Side-chain changes in a minibinder designed against a Cannabaceae pectinesterase

The target was a pectinesterase from the Cannabaceae, a member of an enzyme family that removes methyl esters from plant cell-wall pectin.

Target sequence: MAASSVVIRVAQDGSGDFRTVQDAIDSVPLCNTRRTVIRLSPGIYRQPVYVPKTKNLITLAGLNPEDTVLTWNNTATRIEHHQASRVIGTGTFGCGSTIVEGEDFIAENITFENSSPEGSGQAVAIRVTADRCAFYNCRFLGWQVCPLFLGCKSFAGWIL

Starting binder, 66 residues: GKRYDLLLYKMTYNEDDDTLTLDLKINGVPATIIYDEDGNQIEVITDDEEIKKEAEENPFFKFPKR

Predicted structure:
Amino acid sequence: MAASSVVIRVAQDGSGDFRTVQDAIDSVPLCNTRRTVIRLSPGIYRQPVYVPKTKNLITLAGLNPEDTVLTWNNTATRIEHHQASRVIGTGTFGCGSTIVEGEDFIAENITFENSSPEGSGQAVAIRVTADRCAFYNCRFLGWQVCPLFLGCKSFAGWIL
Amino acid sequence: GKRYDLLLYKMTYNEDDDTLTLDLKINGVPATIIYDEDGNQIEVITDDEEIKKEAEENPFFKFPKR
């Protein structure tokens, strides 16, 4: 079942299906088999984002990276998430502002930021540990370069 | 640490030799980084020697071994 796709709209002003990116991700069925495009209205989304391994084929699509920003400020020593450490990990592995474990993930026209200031230690903008992920016209911002890549054959292991 | 602003235009996988090419800007400087199937950098193409050194030496631009 790969011929059709689902579109979910996120708008912070309430004009879409959800106000937050995570609520849109949470609405995707477990063991998803349909390309699900989550379209983000321009805005600065100040929350951690987690795409679990049970939710494949998610596309996050912004308008452009200049005005569509996913940002959070976790560090390896201070992690705030809705998910428990046993789910997302600890340290550098668990501190990503965005964490992607679902396969066939695509992101377009989005900035991924870790806004932790200089001197905060390890602080990752995005951790991707899933196969067959792709990024188009995406910006990655942060002070600390994380050496941890947990990749796959198709270069899904980008971490900033 | 160093501030990073990376703009990744696209990733291209070449099936003939199993290489991955990243077309990006690193802090506003155009660069191309080519990796083999094991994640080793084959080549870093850029006109900026400081950015070239950074891409070659900084672990962020290196994939872990499979």

The site comprised a target strand running from Ala134 to Gly142 and the largely hydrophobic loop that followed it. The binder's first strand paired with the target strand through backbone hydrogen bonds. All structures and binding changes described here were computed, and none was confirmed by measurement. Each trial was compared with the baseline, the best design up to that point.

1. The mutation p.Arg3Ser replaced a binder loop residue that lay against target Trp143. Set against the baseline, the variant was a weaker predicted binder. No reliable complex emerged, perhaps because serine was too short to cover the tryptophan ring.

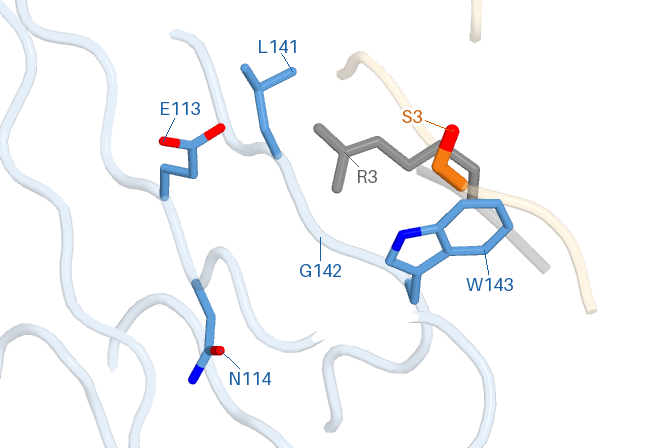
The p.Arg3Ser site near target Glu113 and Trp143, with the old side chain in gray, the new one in orange and target residues in blue. Here and below, any dashes link polar atoms that lie close in one sampled model; the text goes by what most predictions agree on, which may be fewer bonds.

2. The mutation p.Arg3Asn put an amide in place of the same arginine beside target Trp143. Predicted affinity was lower than the baseline's. The binder's placement was again uncertain, suggesting that polarity alone could not substitute for arginine's reach or charge.

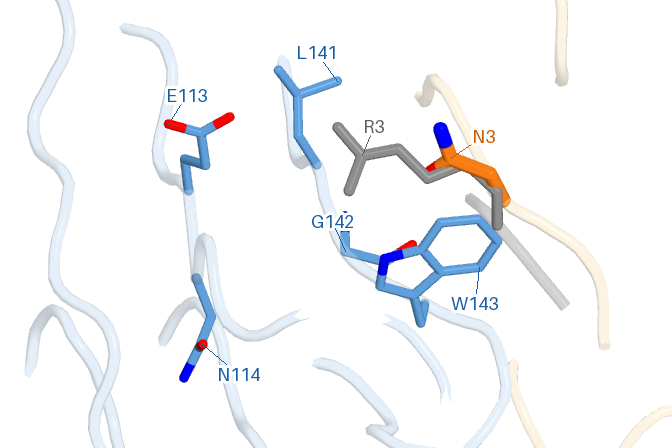
The p.Arg3Asn site with target Glu113, Asn114 and Trp143.

3. The mutation p.Met11Leu altered a first-strand residue in contact with target Phe135, Phe155 and Trp158. Predicted recognition of the target was poorer, and no dependable binding mode was found. Leucine is also hydrophobic, but its branched side chain may have fitted among these rings less well than flexible methionine.

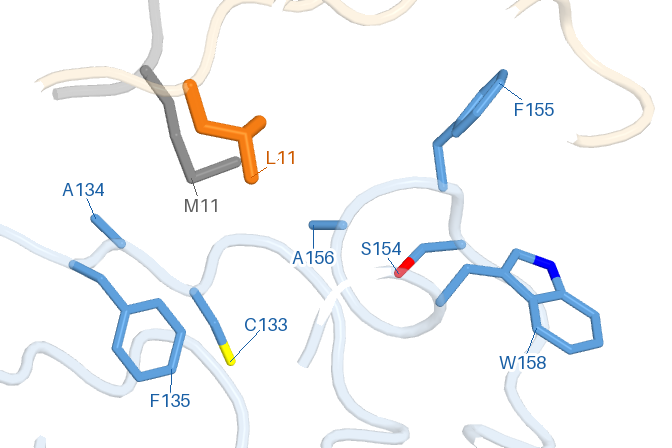
The p.Met11Leu site with target Phe135, Phe155 and Trp158.

4. In p.Tyr9Lys + p.Tyr13Arg, two first-strand tyrosines became basic residues. Tyr9 had formed a backbone hydrogen bond with target Asn137, while Tyr13 had no persistent contact. The modeled complex was stabilized, and the variant became the baseline. Lys9 kept the backbone bond, Arg13 reached target Phe155, and binder Leu7 gained contact with target Asn137. Arginine lies favorably against aromatic rings, which may have helped, although neither mutation was tested alone.

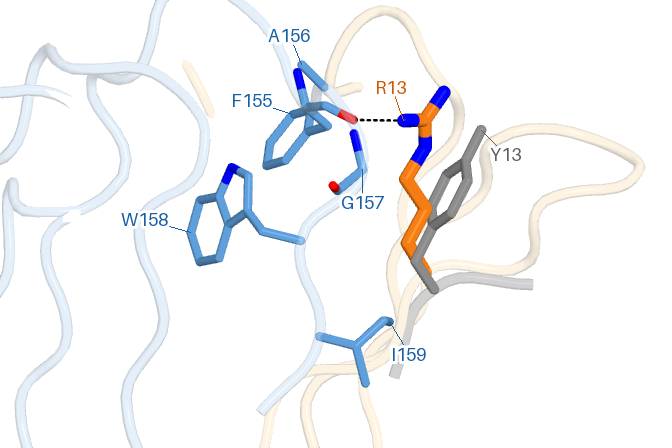
The p.Tyr13Arg site with target Phe155, Trp158 and Ile159.

5. The mutation p.Pro64Gly removed a proline near the binder's C-terminus that only grazed target Leu150. The variant was predicted to bind about as well as the baseline and was not retained. Gly64 made no lasting contact, and binder Leu7 lost its contact with target Asn137. The proline ring apparently contributed little.

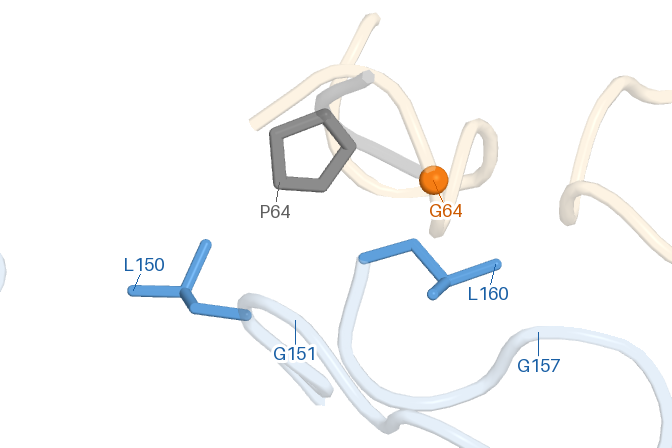
The p.Pro64Gly site with target Leu150 and Gly151.

6. The pair p.Arg3Val + p.Arg13Tyr replaced two arginines. In this baseline, Arg3 formed a salt bridge with target Glu113 and lay against Trp143, while Arg13 touched target Phe155. Predicted affinity was much lower, and the complex could not be modeled reliably. The earlier Arg3 substitutions made that position a plausible cause, but the two effects were not separated.

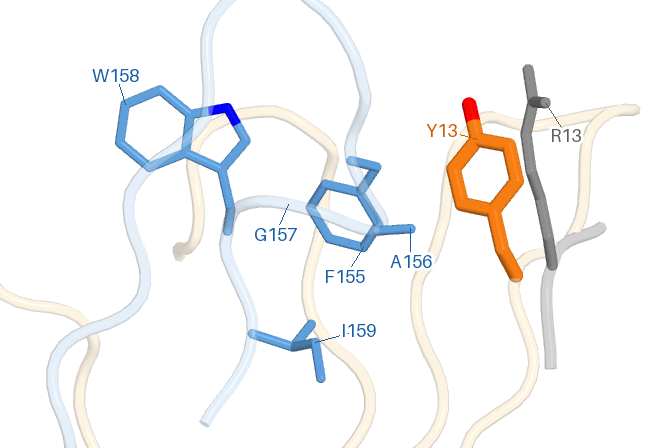
The p.Arg13Tyr site with target Phe155, Gly157 and Trp158.

7. The pair p.Leu8Tyr + p.Thr12Val altered the first strand. Leu8 had rested against target Phe135 and Phe140, with backbone bonds to Asn137 and Cys138, and Thr12 had touched target Ile159. Predicted recognition was far poorer. Tyr8 kept the backbone bonds and Phe140 but exchanged Phe135 for Phe149. Val12 made no stable contact, and binder Met11 also lost target Phe135. Uncovering that ring may have been costly, though either mutation could have been responsible.

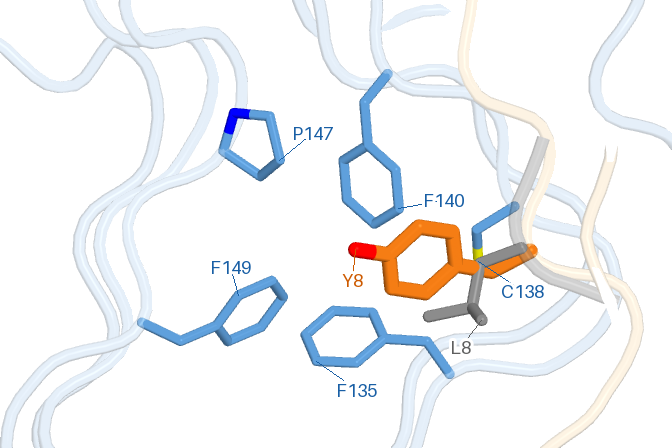
The p.Leu8Tyr site with target Phe135, Phe140 and Phe149.

8. The pair p.Leu6Gln + p.Phe60Asn made two hydrophobic residues polar. Leu6 had contacted target Phe140 and Pro147 and shared a backbone bond with Phe140, while Phe60 had covered target Val145 and Leu148. The modeled complex was strongly destabilized and had no well-defined arrangement. Asparagine would be a poor partner for the greasy patch beneath Phe60, but its effect was not isolated.

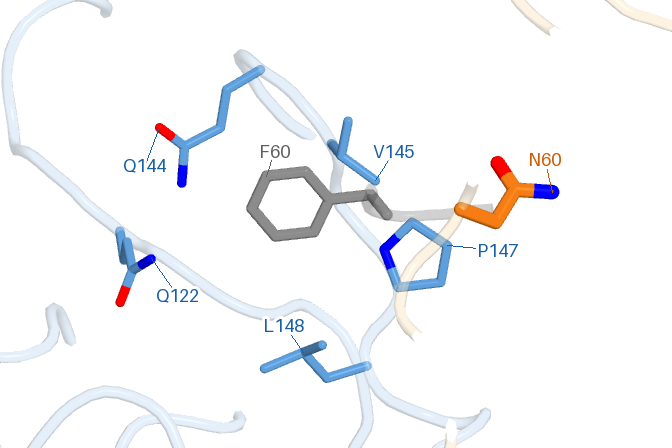
The p.Phe60Asn site, overlaid on the baseline pose, with target Val145, Pro147 and Leu148.

9. The mutation p.Leu22Lys changed a second-strand residue that had no consistent target contact in this baseline. The variant was a far weaker predicted binder, with no credible placement on the target. Lost contacts did not explain this; a charge here may have disturbed the binder's own hydrophobic interior.

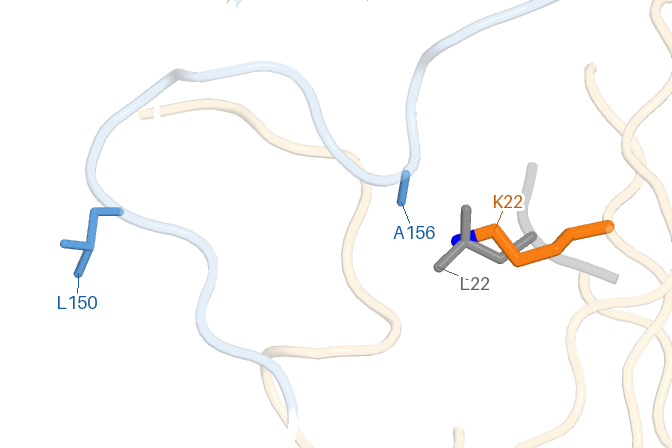
The p.Leu22Lys site with target Leu150 and Ala156.

10. The mutation p.Leu6Asn replaced the leucine that touched target Phe140 and Pro147. Predicted affinity was higher, and the variant became the baseline. Asn6 retained only the backbone bond with target Phe140. Binder Phe60 gained contact with that ring, while binder Gly1 lost a hydrogen bond to target Glu118. The compact asparagine may have left room for Phe60 to settle against the target.

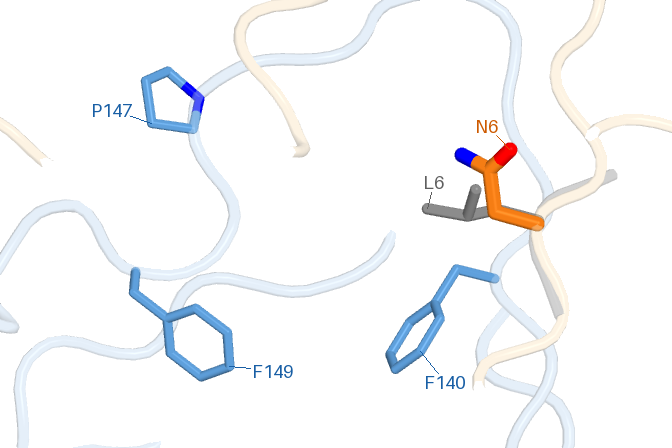
The p.Leu6Asn site with target Phe140, Pro147 and Phe149.

11. The mutation p.Pro64Ala replaced the proline, which now brushed target Phe149 and Leu150. Predicted recognition was better, and the mutation was carried forward. Ala64 lay against target Pro147 and Leu150 and formed backbone bonds with Phe149 and Gly151. Binder Gly1 regained its bond to target Glu118, and binder Met11 reached target Phe149. Alanine offers the backbone NH that proline lacks; glycine does too, but its flexibility and missing methyl group may have canceled that advantage.

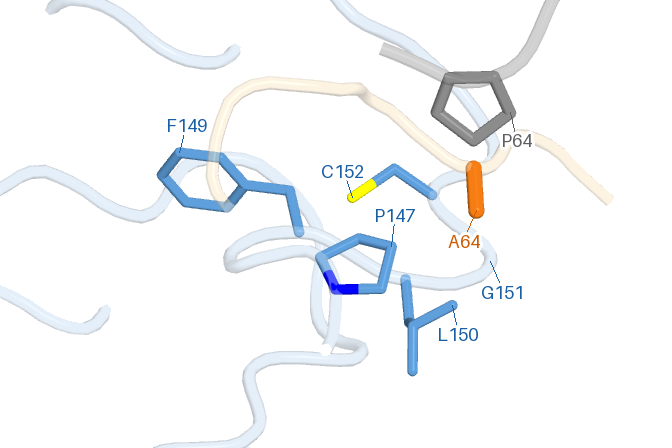
The p.Pro64Ala site with target Pro147, Phe149, Leu150 and Gly151.

12. The mutation p.Thr12Val exchanged a hydroxyl for a methyl group at a residue that no longer held a regular target contact. The modeled complex was greatly destabilized, and its geometry was uncertain. The contacts offered no explanation, but the result showed that this mutation could have contributed to the decline in trial 7.

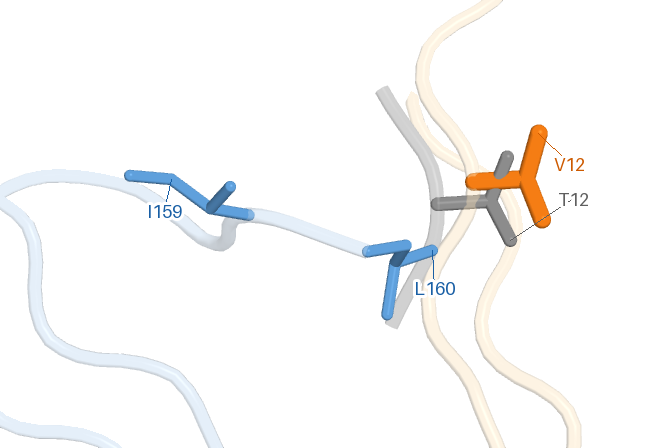
The p.Thr12Val site with target Ile159 and Leu160.

13. The mutation p.Asp5Glu lengthened a first-strand residue that formed a salt bridge with target Arg139 and touched Leu141. The variant was a much weaker predicted binder and could not be positioned reliably. Since the charge was unchanged, the salt bridge probably depended on aspartate's shorter reach.

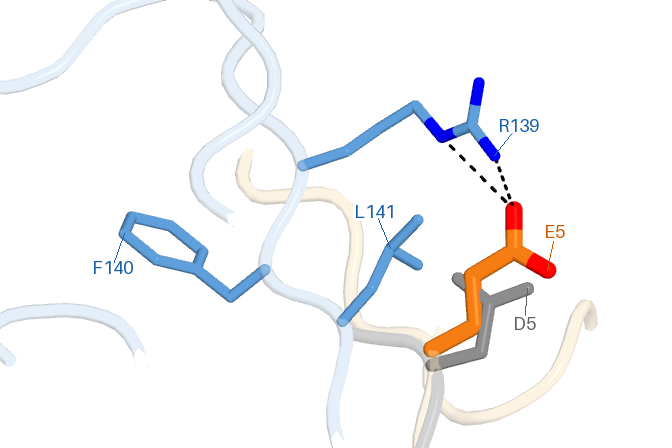
The p.Asp5Glu site with target Arg139 and Leu141.

14. The pair p.Asn6Tyr + p.Leu7Trp placed aromatic rings in the first strand. Asn6 had shared a backbone bond with target Phe140, and Leu7 had lain across target Asn137, Cys138 and Arg139. Predicted affinity was lower. Tyr6 kept the backbone bond and touched the Phe140 ring, while Trp7 met target Pro65, Glu66 and Arg139 and hydrogen-bonded to Asn137. The binder shifted, however, and its Tyr4, Leu8 and Pro59 lost target Trp143, Phe135 and Val145, respectively. The combined bulk seemed to win local contacts at the expense of the wider fit.

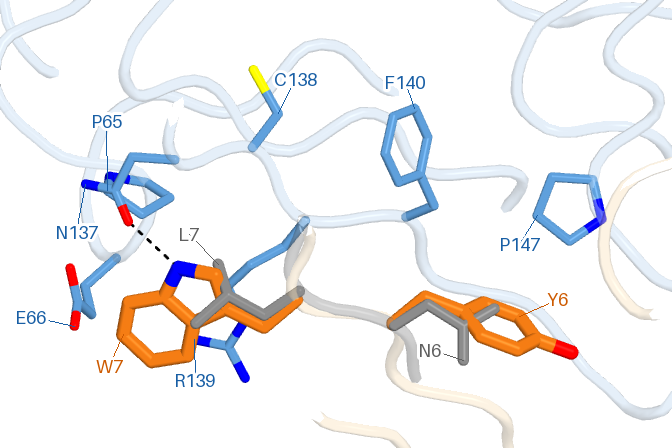
The p.Asn6Tyr + p.Leu7Trp sites with target Pro65, Glu66, Asn137, Arg139 and Phe140.

15. The pair p.Tyr4Thr + p.Leu20Tyr altered the first and second strands. Tyr4 had formed a backbone bond with target Gly142 and touched Trp143 and Gln144, whereas Leu20 had no sustained contact. Predicted recognition was much poorer, with no trustworthy model of the complex. Tyrosine may have been too large for position 20, but the mutations could not be assessed separately.

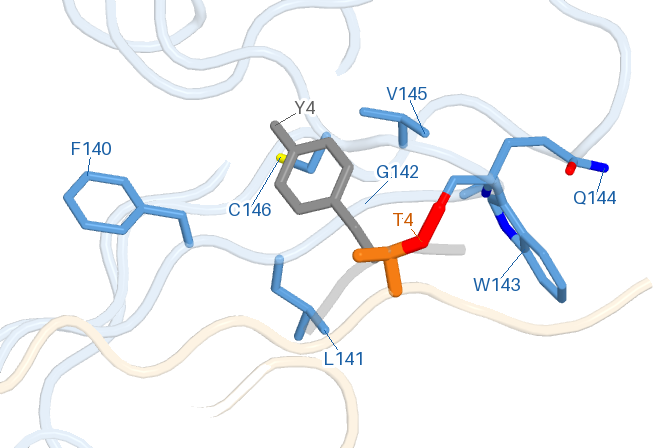
The p.Tyr4Thr site with target Gly142, Trp143 and Gln144.

16. The mutation p.Glu37Leu replaced a binder loop residue in slight contact with target Phe155. The modeled complex was severely destabilized and had no clear binding mode. So faint a contact did not account for this, and leucine may instead have altered the loop's shape.

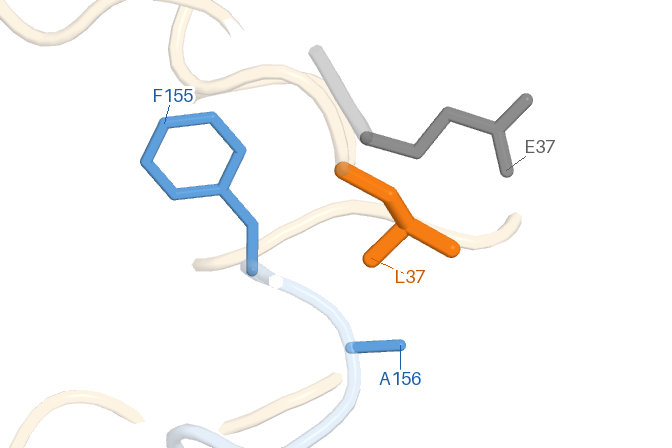
The p.Glu37Leu site, overlaid on the baseline pose, with target Phe155 and Ala156.

17. The pair p.Tyr4Asp + p.Asn27Gln replaced the tyrosine beside target Gly142, Trp143 and Gln144, along with a loop asparagine that had no stable target contact. The variant was a stronger predicted binder and became the baseline. Asp4 kept the backbone bond with target Gly142, sat against that residue and hydrogen-bonded to the backbone of Gln144. Gln27 likewise made no stable contact. A short carboxylate is well suited to accepting a bond from a backbone NH, which may explain the gain, although Gln27 could have contributed indirectly.

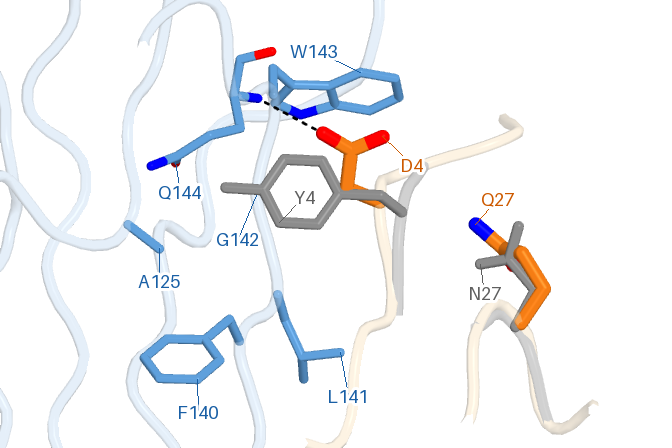
The p.Tyr4Asp + p.Asn27Gln sites with target Gly142, Trp143 and Gln144.

18. The mutation p.Asp5Arg reversed the charge of the residue that paired with target Arg139 and touched Leu141. Predicted affinity was far lower, and no convincing complex was obtained. A salt bridge had probably given way to repulsion between two arginines.

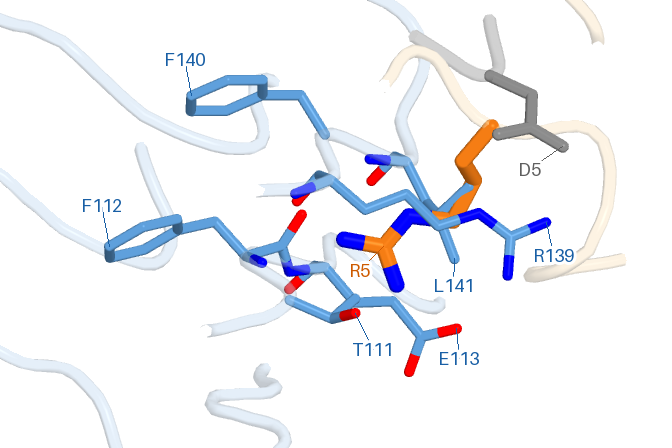
The p.Asp5Arg site, overlaid on the baseline pose, with target Glu113, Arg139 and Leu141.

19. The mutation p.Leu20Trp enlarged a second-strand residue that now rested against target Phe155. Predicted recognition was far poorer, and the binder's position was unresolved. Together with the tyrosine in trial 15, this suggested that position 20 had little room for an aromatic ring.

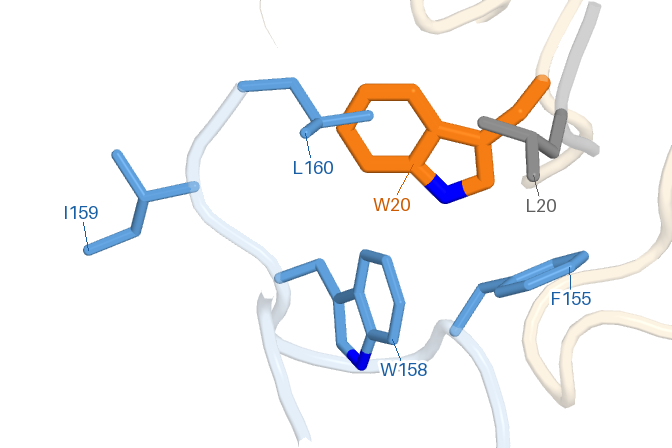
The p.Leu20Trp site, overlaid on the baseline pose, with target Phe155 and Trp158.

The best design was that of trial 17, which carried p.Tyr4Asp + p.Leu6Asn + p.Tyr9Lys + p.Tyr13Arg + p.Asn27Gln + p.Pro64Ala. It was predicted to bind far better than the starting design, and its interface was modeled with confidence.

Final binder: GKRDDNLLKKMTRNEDDDTLTLDLKIQGVPATIIYDEDGNQIEVITDDEEIKKEAEENPFFKFAKR

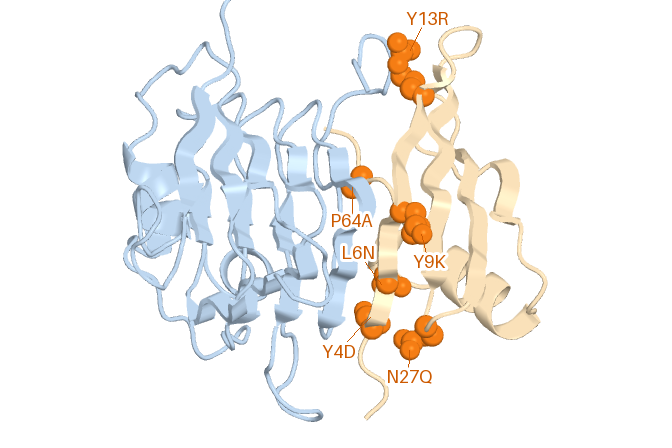
The whole final complex, with the target in pale blue, the binder in pale orange and side chains that differ from the start as orange spheres.

For this target, the predictions favored a binder strand paired with target Asn137 to Gly142 through the backbone of positions 4, 6, 8 and 9. Along it, they favored arginine at position 3, reaching target Glu113 and Trp143, aspartate at 5, opposite target Arg139, and compact asparagine at 6. Unbranched Met11 and, less certainly, Leu8 suited the aromatic surface around target Phe135. Asp4, Lys9 and Arg13 were favored only as members of paired changes.

At the target's hydrophobic loop, the favored design placed Phe60 against Leu148 and nearby Phe140, with its untested Phe63 against Phe149, Phe155 and Trp158. Alanine at binder position 64 combined a small nonpolar side chain with backbone bonds to this loop. The predictions disfavored shortening Arg3, lengthening Asp5 or reversing its charge, and placing large rings at position 20 or at 6 and 7 together. They also favored keeping binder Thr12, Leu22 and Glu37, whose replacement was costly despite little direct contact with the target when tested.